Editing a nanobody against a thioredoxin

The target, a thiol reductase thioredoxin from Oceanospirillaceae: MDNTDIRLSSNGHSYPQPLAVAWFSARWCAPCKQLAPIIDRIKSAYQDRLHIEKIDVDDQPELAAEFGVRAVPTLVLISRKKVLSFTVGATPYSELSQWIDRYLDESGN

The starting nanobody: EVQLVESGGGVVQPGGSLRLSCVASRIDVRLASMAWYRQTPGNQRDWLATIALLGGTNYADSVKGRFTVSRDNAKNTVYLQMNSLRPEDTALYYCRDKFNDYWGQGTLVTVSS

Co-folded model of the target and the binder:
């Protein structure tokens, strides 16, 4: 059992996918509401290749603090034990898809 | 392997200042959450300061206002600027990569008159 994977929830649940996005969000955040349908499209497009964990910064403030979240929405792209990249603010689907694809190719997927 | 090397410790008088450095190898400090701790003999390591992945900083109450954590991405280095040092700040100081739980070997700071 390898406990060095980056934690994405207070429960420490594992996920089978090679890549994950930590999506820091808040219920009071209008740009986060705009990002939600874009994330749904990403989930459909990437299925078993990408795990997306929505993290509400008010529900999990310690996890948000560990990442140093200062603005929402923030997306952090993670390969198991390594942060690969992050982006802040609402992102159009095409830009988000290109961002993920860059790191899928680099991870050998 | 990840390596963290602390330096900048030494002997300083009360009220003095020191800047500690933590040079990282095989990780990118821009993509890590880095922290400083200190330890006196027989005690657990005490958390002092964190500079998180996304740039936020947090400090223990005992050092807030006196210590500042920062990083220089070009040098892949994290700093701890320590001002208004007191004898109780005497300790072995460590940096840590919080995501992967790597530690340096420490640098000794002695505050005495």
């Amino acid at each position: 059992m390898d406990n060095t994977d980056i934690r994405l929830s207070s429960n420490g649940h594992s996920y089978p996918q090679p890549l994950a996005v930590a999506w820091f969000s808040a219920r009071w955040c209008a740009p986060c509401k705009q990002l939600a349908p874009i994330i749904d499209r990403i989930k459909s497009a990437y299925q078993d290749r990408l795990h997306i964990e929505k993290i509400d910064v008010d529900d999990q403030p310690e996890l948000a603090a560990e990442f140093g979240v200062r603005a929402v929405p923030t997306l952090v792209l993670i390969s198991r034990k390594k942060v690969l990249s992050f982006t802040v603010g609402a992102t159009p689907y095409s830009e988000l898809s290109q961002w993920i694809d860059r790191y899928l190719d680099e991870s050998g997927n | 392997e990840v390596q963290l090397v602390e330096s900048g410790g030494g002997v300083v008088q009360p009220g003095g200042s020191l800047r500690l450095s933590c040079v990282a190898s095989r990780i990118d400090v821009r993509l890590a959450s880095m922290a400083w701790y200190r330890q006196t003999p027989g005690n657990q390591r005490d958390w002092l300061a964190t500079i998180a992945l996304l740039g936020g900083t947090n400090y223990a109450d005992s050092v807030k206002g006196r210590f500042t954590v920062s990083r220089d991405n070009a040098k892949n280095t994290v700093y701890l600027q320590m001002n208004s040092l007191r004898p109780e700040d005497t300790a072995l100081y460590y940096c840590r990569d919080k995501f992967n739980d790597y530690w340096g070997q420490g640098t000794l700071v002695t505050v005495s008159s």

The target site comprises helical A65 to F67, loop residues G68 to R70, and strand residues F24, T74, V76 and K82 to F86, with T4, I6 and K81 in other loops. Numbering is sequential along each chain and follows no antibody scheme. Every structure and outcome here is computed, not measured. Each trial edits the best nanobody so far, the incumbent.

1. Q: K98 in CDR3 has no lasting contact with the target. Is the K98->R variant predicted to bind worse than the incumbent? A: Yes, worse. The complex cannot be modelled reliably, so contacts offer no explanation. The starting design stays.

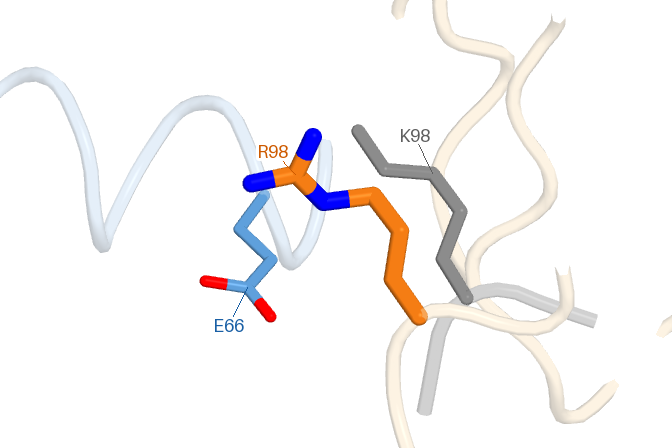
K98->R near target E66, with the old side chain gray, the new one orange and target residues blue. The close-ups each come from a single predicted structure, whose polar contacts are dashed; a bond that most other predictions lack is treated as absent in the text.

2. Q: N58 in CDR2 makes no consistent contact, while F99 in CDR3 rests against target I6, F67 and V83. With N58->R and F99->W, is the predicted binder stronger or weaker? A: Far stronger, and it becomes the incumbent. W99 keeps the same partners, and R58 has no regular one. Binder A52 now meets target F67, binder L54 reaches target V76, and binder G56 forms a backbone hydrogen bond with target G68, while hydrogen bonds to target E66 and K81 are lost. The larger ring may cover the hydrophobic patch better, but neither edit is tested alone.

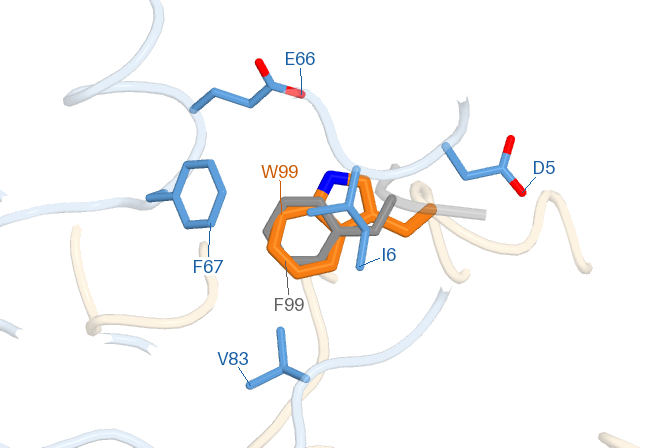
F99->W among target D5, I6, E66, F67 and V83.

3. Q: L54 in CDR2 nestles among target F24, F67, G68, V69, T74, V76 and F86, its backbone hydrogen-bonded to target F67 and R70. Does L54->F improve predicted recognition? A: No, recognition worsens greatly, and L54 stays. No credible binding mode emerges, perhaps because a rigid ring cannot fit the hollow that leucine fills.

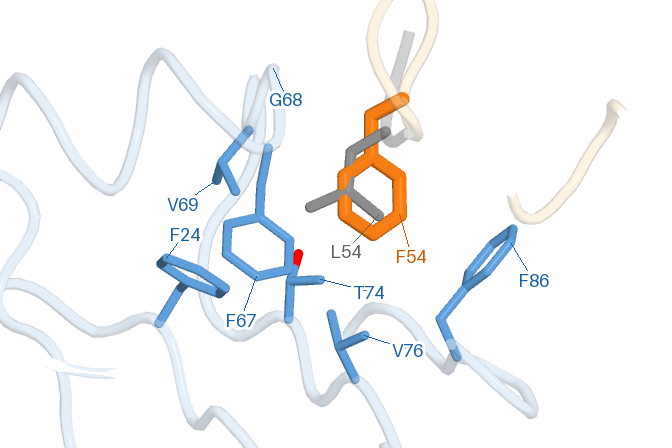
L54->F among target F24, F67, V69, V76 and F86.

4. Q: R30 in CDR1 only grazes target F86, and binder L54 occupies that same hollow. Do R30->I and L54->P improve complementarity? A: No, predicted binding is far worse, and both are dropped. The nanobody's placement becomes uncertain. Proline lacks leucine's reach and its backbone NH, which could spoil both packing and hydrogen bonding, although the edit at 30 may contribute.

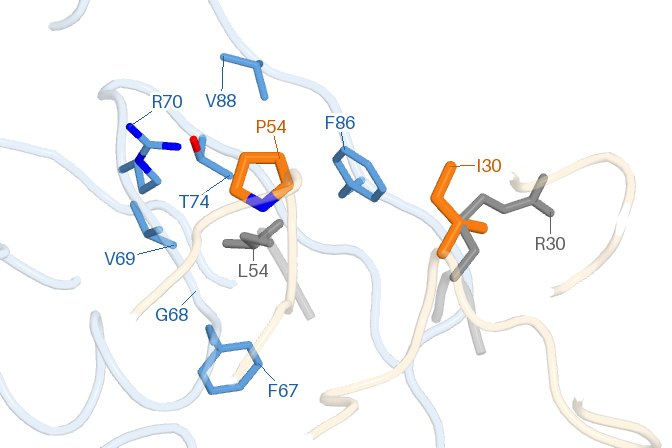
L54->P and R30->I with target F67 to R70, T74, F86 and V88.

5. Q: In CDR2, L53 touches target F67, V76, V83 and F86, and G56 hydrogen-bonds to the backbone of target G68. Are L53->M and G56->E likely to harm binding? A: Yes, they are predicted to be harmful, and neither is kept. M53 loses target F67, E56 leans on target G68 without the hydrogen bond, and binder L54 loses target T74 and V76. The loop seems to sit less snugly, through either edit or both.

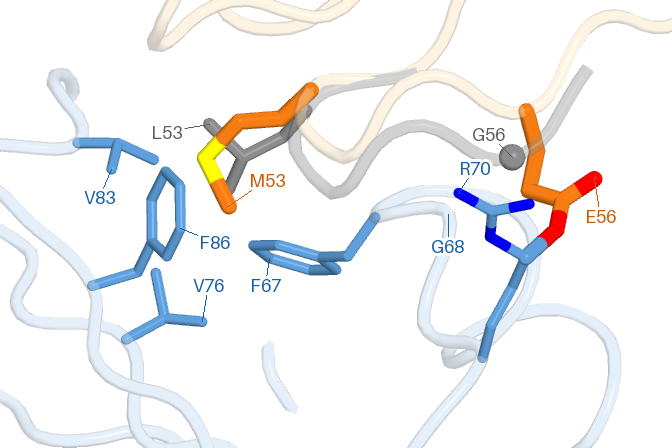
L53->M and G56->E with target F67, G68, R70, V76, V83 and F86.

6. Q: Binder L53 still lies against target F67, V76, V83 and F86. Is the L53->V variant predicted to bind worse than the incumbent? A: No, it is better, and it takes over. V53 gives up target V76 and retains the other three. A compact, branched side chain may settle more easily here, though the contacts alone do not explain the gain.

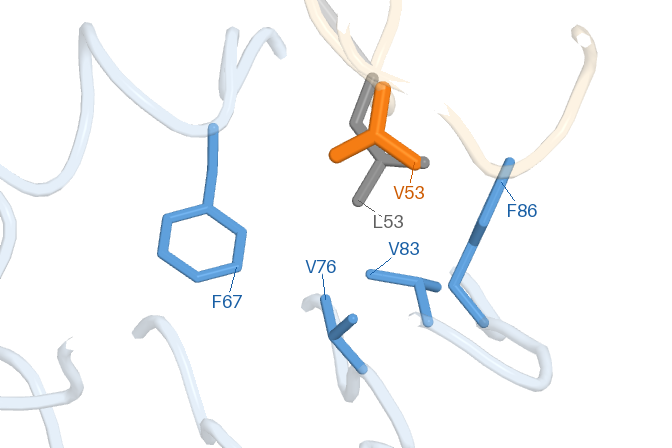
L53->V against target F67, V76, V83 and F86.

7. Q: L31 in CDR1 lies along target V83, L84 and F86. Which better describes the L31->F variant, a stronger binder or a weaker one? A: A weaker one, by prediction, so L31 stays. F31 keeps those partners and adds target S85. Touching more need not mean fitting better, and the ring may sit awkwardly on this strand.

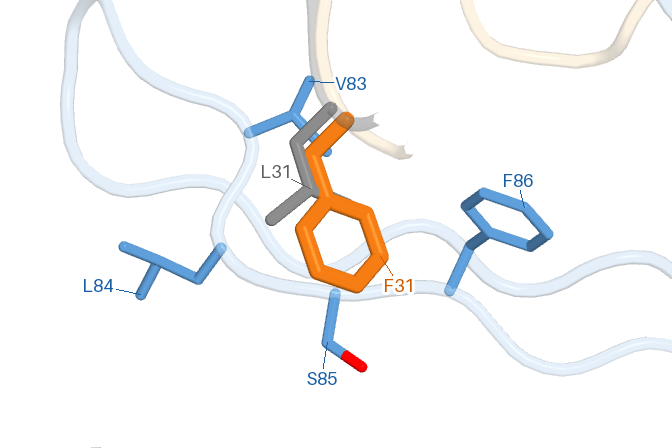
L31->F beside target V83, L84, S85 and F86.

8. Q: Binder L31 contacts that strand, and binder G56 pairs with the backbone of target G68. Does combining L31->F with G56->W improve recognition? A: No, predicted recognition falls sharply, and the incumbent stands. No dependable arrangement is found. Since L31->F alone costs less, the bulky tryptophan probably adds to the damage.

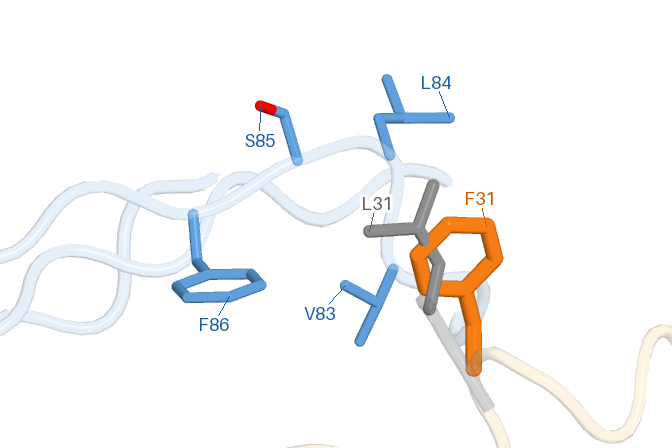
L31->F, one of the paired edits, with target V83 to F86.

9. Q: Binder L31 has nonpolar partners in target V83, L84 and F86. Does L31->R improve complementarity? A: No, computed binding worsens greatly, and leucine is retained. The variant has no well-defined position on the target. A charged group is probably costly to bury against this greasy surface.

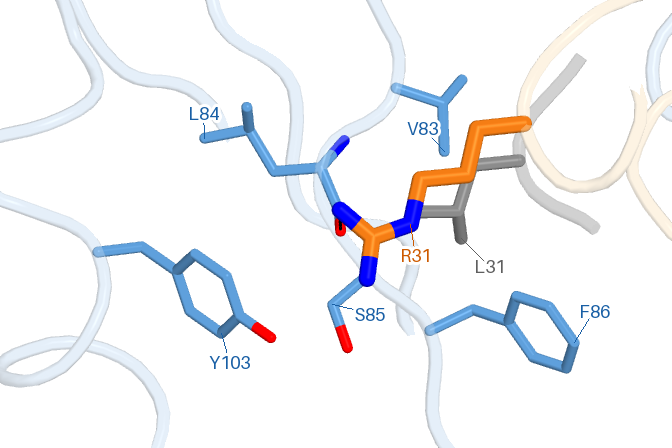
L31->R near target V83 to F86 and Y103.

10. Q: W99 in CDR3 covers target I6, F67 and V83. Is W99->D likely to harm binding? A: Yes, the predicted harm is large, so W99 stays. D99 holds no persistent contact. Aspartate is presumably too short and too polar to replace an aromatic ring on this patch.

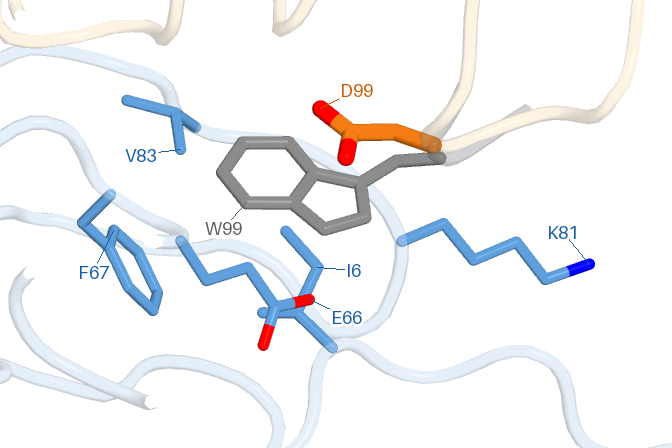
W99->D with target I6, E66, F67, K81 and V83.

11. Q: G56 in CDR2 meets target G68 backbone to backbone. Is the G56->D variant expected to bind worse than the incumbent? A: Yes, worse, and it is dropped. D56 keeps the hydrogen bond and also presses on target G68. Binder W99 gains a hydrogen bond to target E66, but binder V53 loses target F86. Adding a side chain may nudge the loop off its preferred seat.

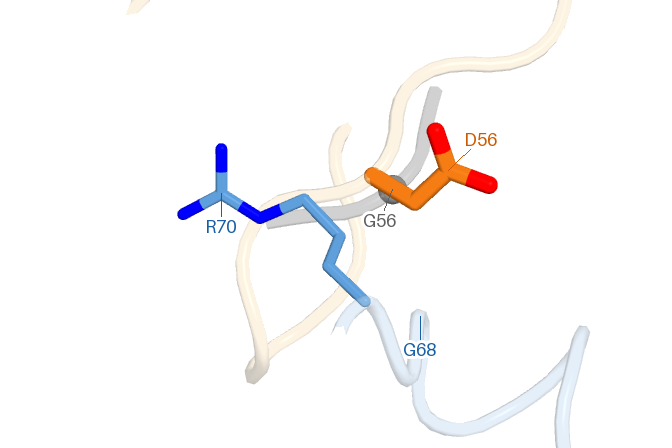
G56->D beside target G68 and R70.

12. Q: D101 in CDR3 just brushes target M1. Is the D101->S variant a stronger binder or a weaker one? A: Neither; it is predicted to bind about equally, and the incumbent stays. S101 hydrogen-bonds to target N3 through its backbone and side chain, and binder K98 forms a salt bridge with target E66. Such polar contacts may gain little over contact with water.

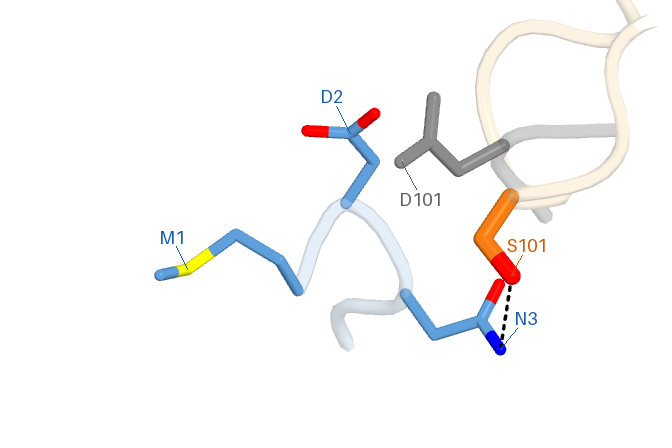
D101->S near target M1, D2 and N3.

13. Q: N100 in CDR3 makes only glancing contact with target N3 and K81. Does N100->Q confer improved recognition? A: Yes, predicted recognition improves, giving a new incumbent. Q100 lies against target K81 and hydrogen-bonds to its backbone. The extra methylene probably brings the amide within comfortable reach.

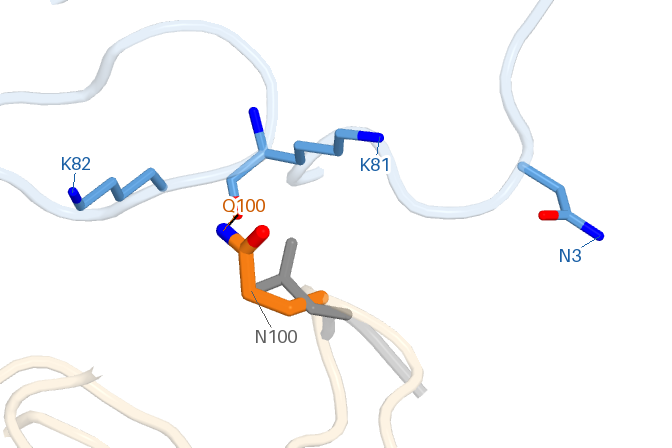
N100->Q with target N3, K81 and K82.

14. Q: Binder G56 still hydrogen-bonds to target G68. Does G56->W on its own improve complementarity? A: No, modelled binding is far worse, and glycine stays. No trustworthy complex results. Together with the smaller loss from aspartate, this suggests limited room or a backbone shape that suits glycine.

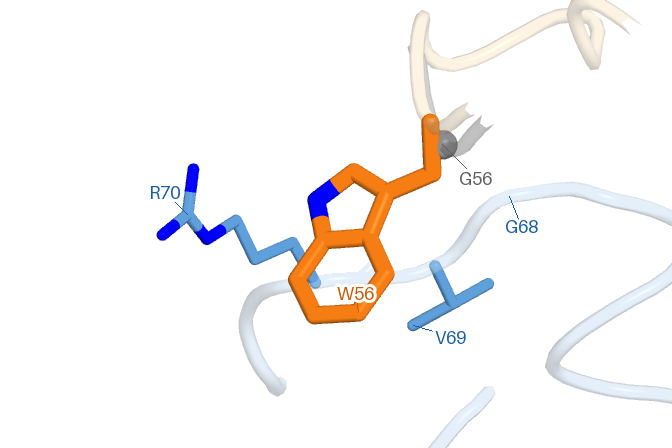
G56->W beside target G68, V69 and R70.

15. Q: T57 in CDR2 has no regular partner on the target. Is T57->I likely to harm binding? A: No, it is predicted to be neutral, and it is not adopted. I57 finds no regular partner either, which may explain the tolerance. Binder Q100 loses its hydrogen bond to target K81, so that bond alone may not account for glutamine's advantage.

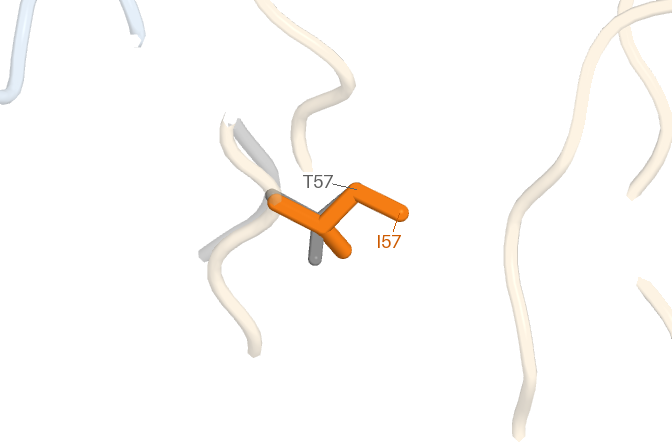
T57->I, with no target residue close enough to draw.

16. Q: V53 in CDR2 touches target F67, V83 and F86. Is the V53->L variant predicted to bind worse than the incumbent? A: Yes, worse, so valine stays. L53 keeps those partners and regains target V76. As in trial 6, compact shape appears to matter more than extra reach.

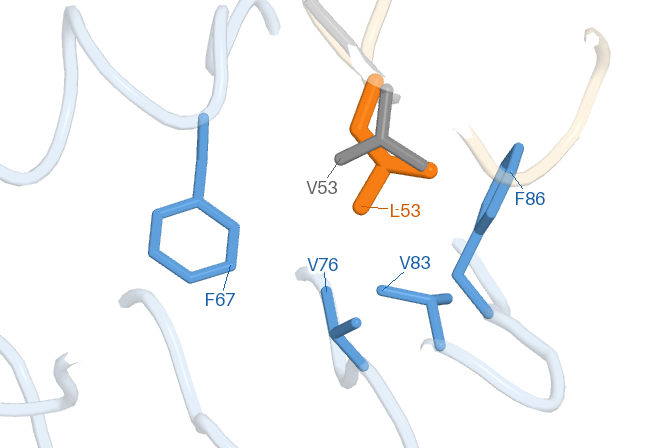
V53->L against target F67, V76, V83 and F86.

The best design carries L53->V, N58->R, F99->W and N100->Q, and is predicted to bind far better than the start: EVQLVESGGGVVQPGGSLRLSCVASRIDVRLASMAWYRQTPGNQRDWLATIAVLGGTRYADSVKGRFTVSRDNAKNTVYLQMNSLRPEDTALYYCRDKWQDYWGQGTLVTVSS

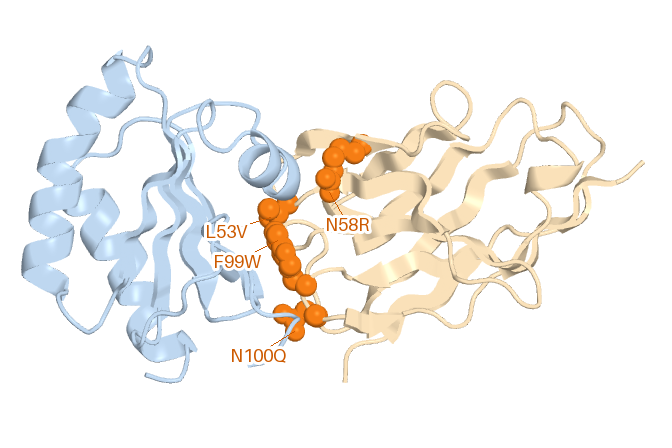
The final complex, with the target pale blue, the binder pale orange and side chains that differ from the start as orange spheres.

The predictions favor a closely fitted hydrophobic surface over target F67, V83 and F86. On the binder, that means leucine at 31, compact valine at 53, leucine in the hollow at 54 and a large aromatic at 99. The backbones of binder L54 and G56 secure the target stretch from F67 to R70, and glutamine at 100 reaches target K81. Binder A52 and R58 touch target F67 and A65 respectively in the final model, though their separate worth is untested.

The predictions disfavor arginine at binder position 31, aspartate at 99, phenylalanine at 31 or 54, and every replacement tried for glycine at 56. The edits at 57 and 101 make little difference, and added contacts alone are a poor guide to predicted binding.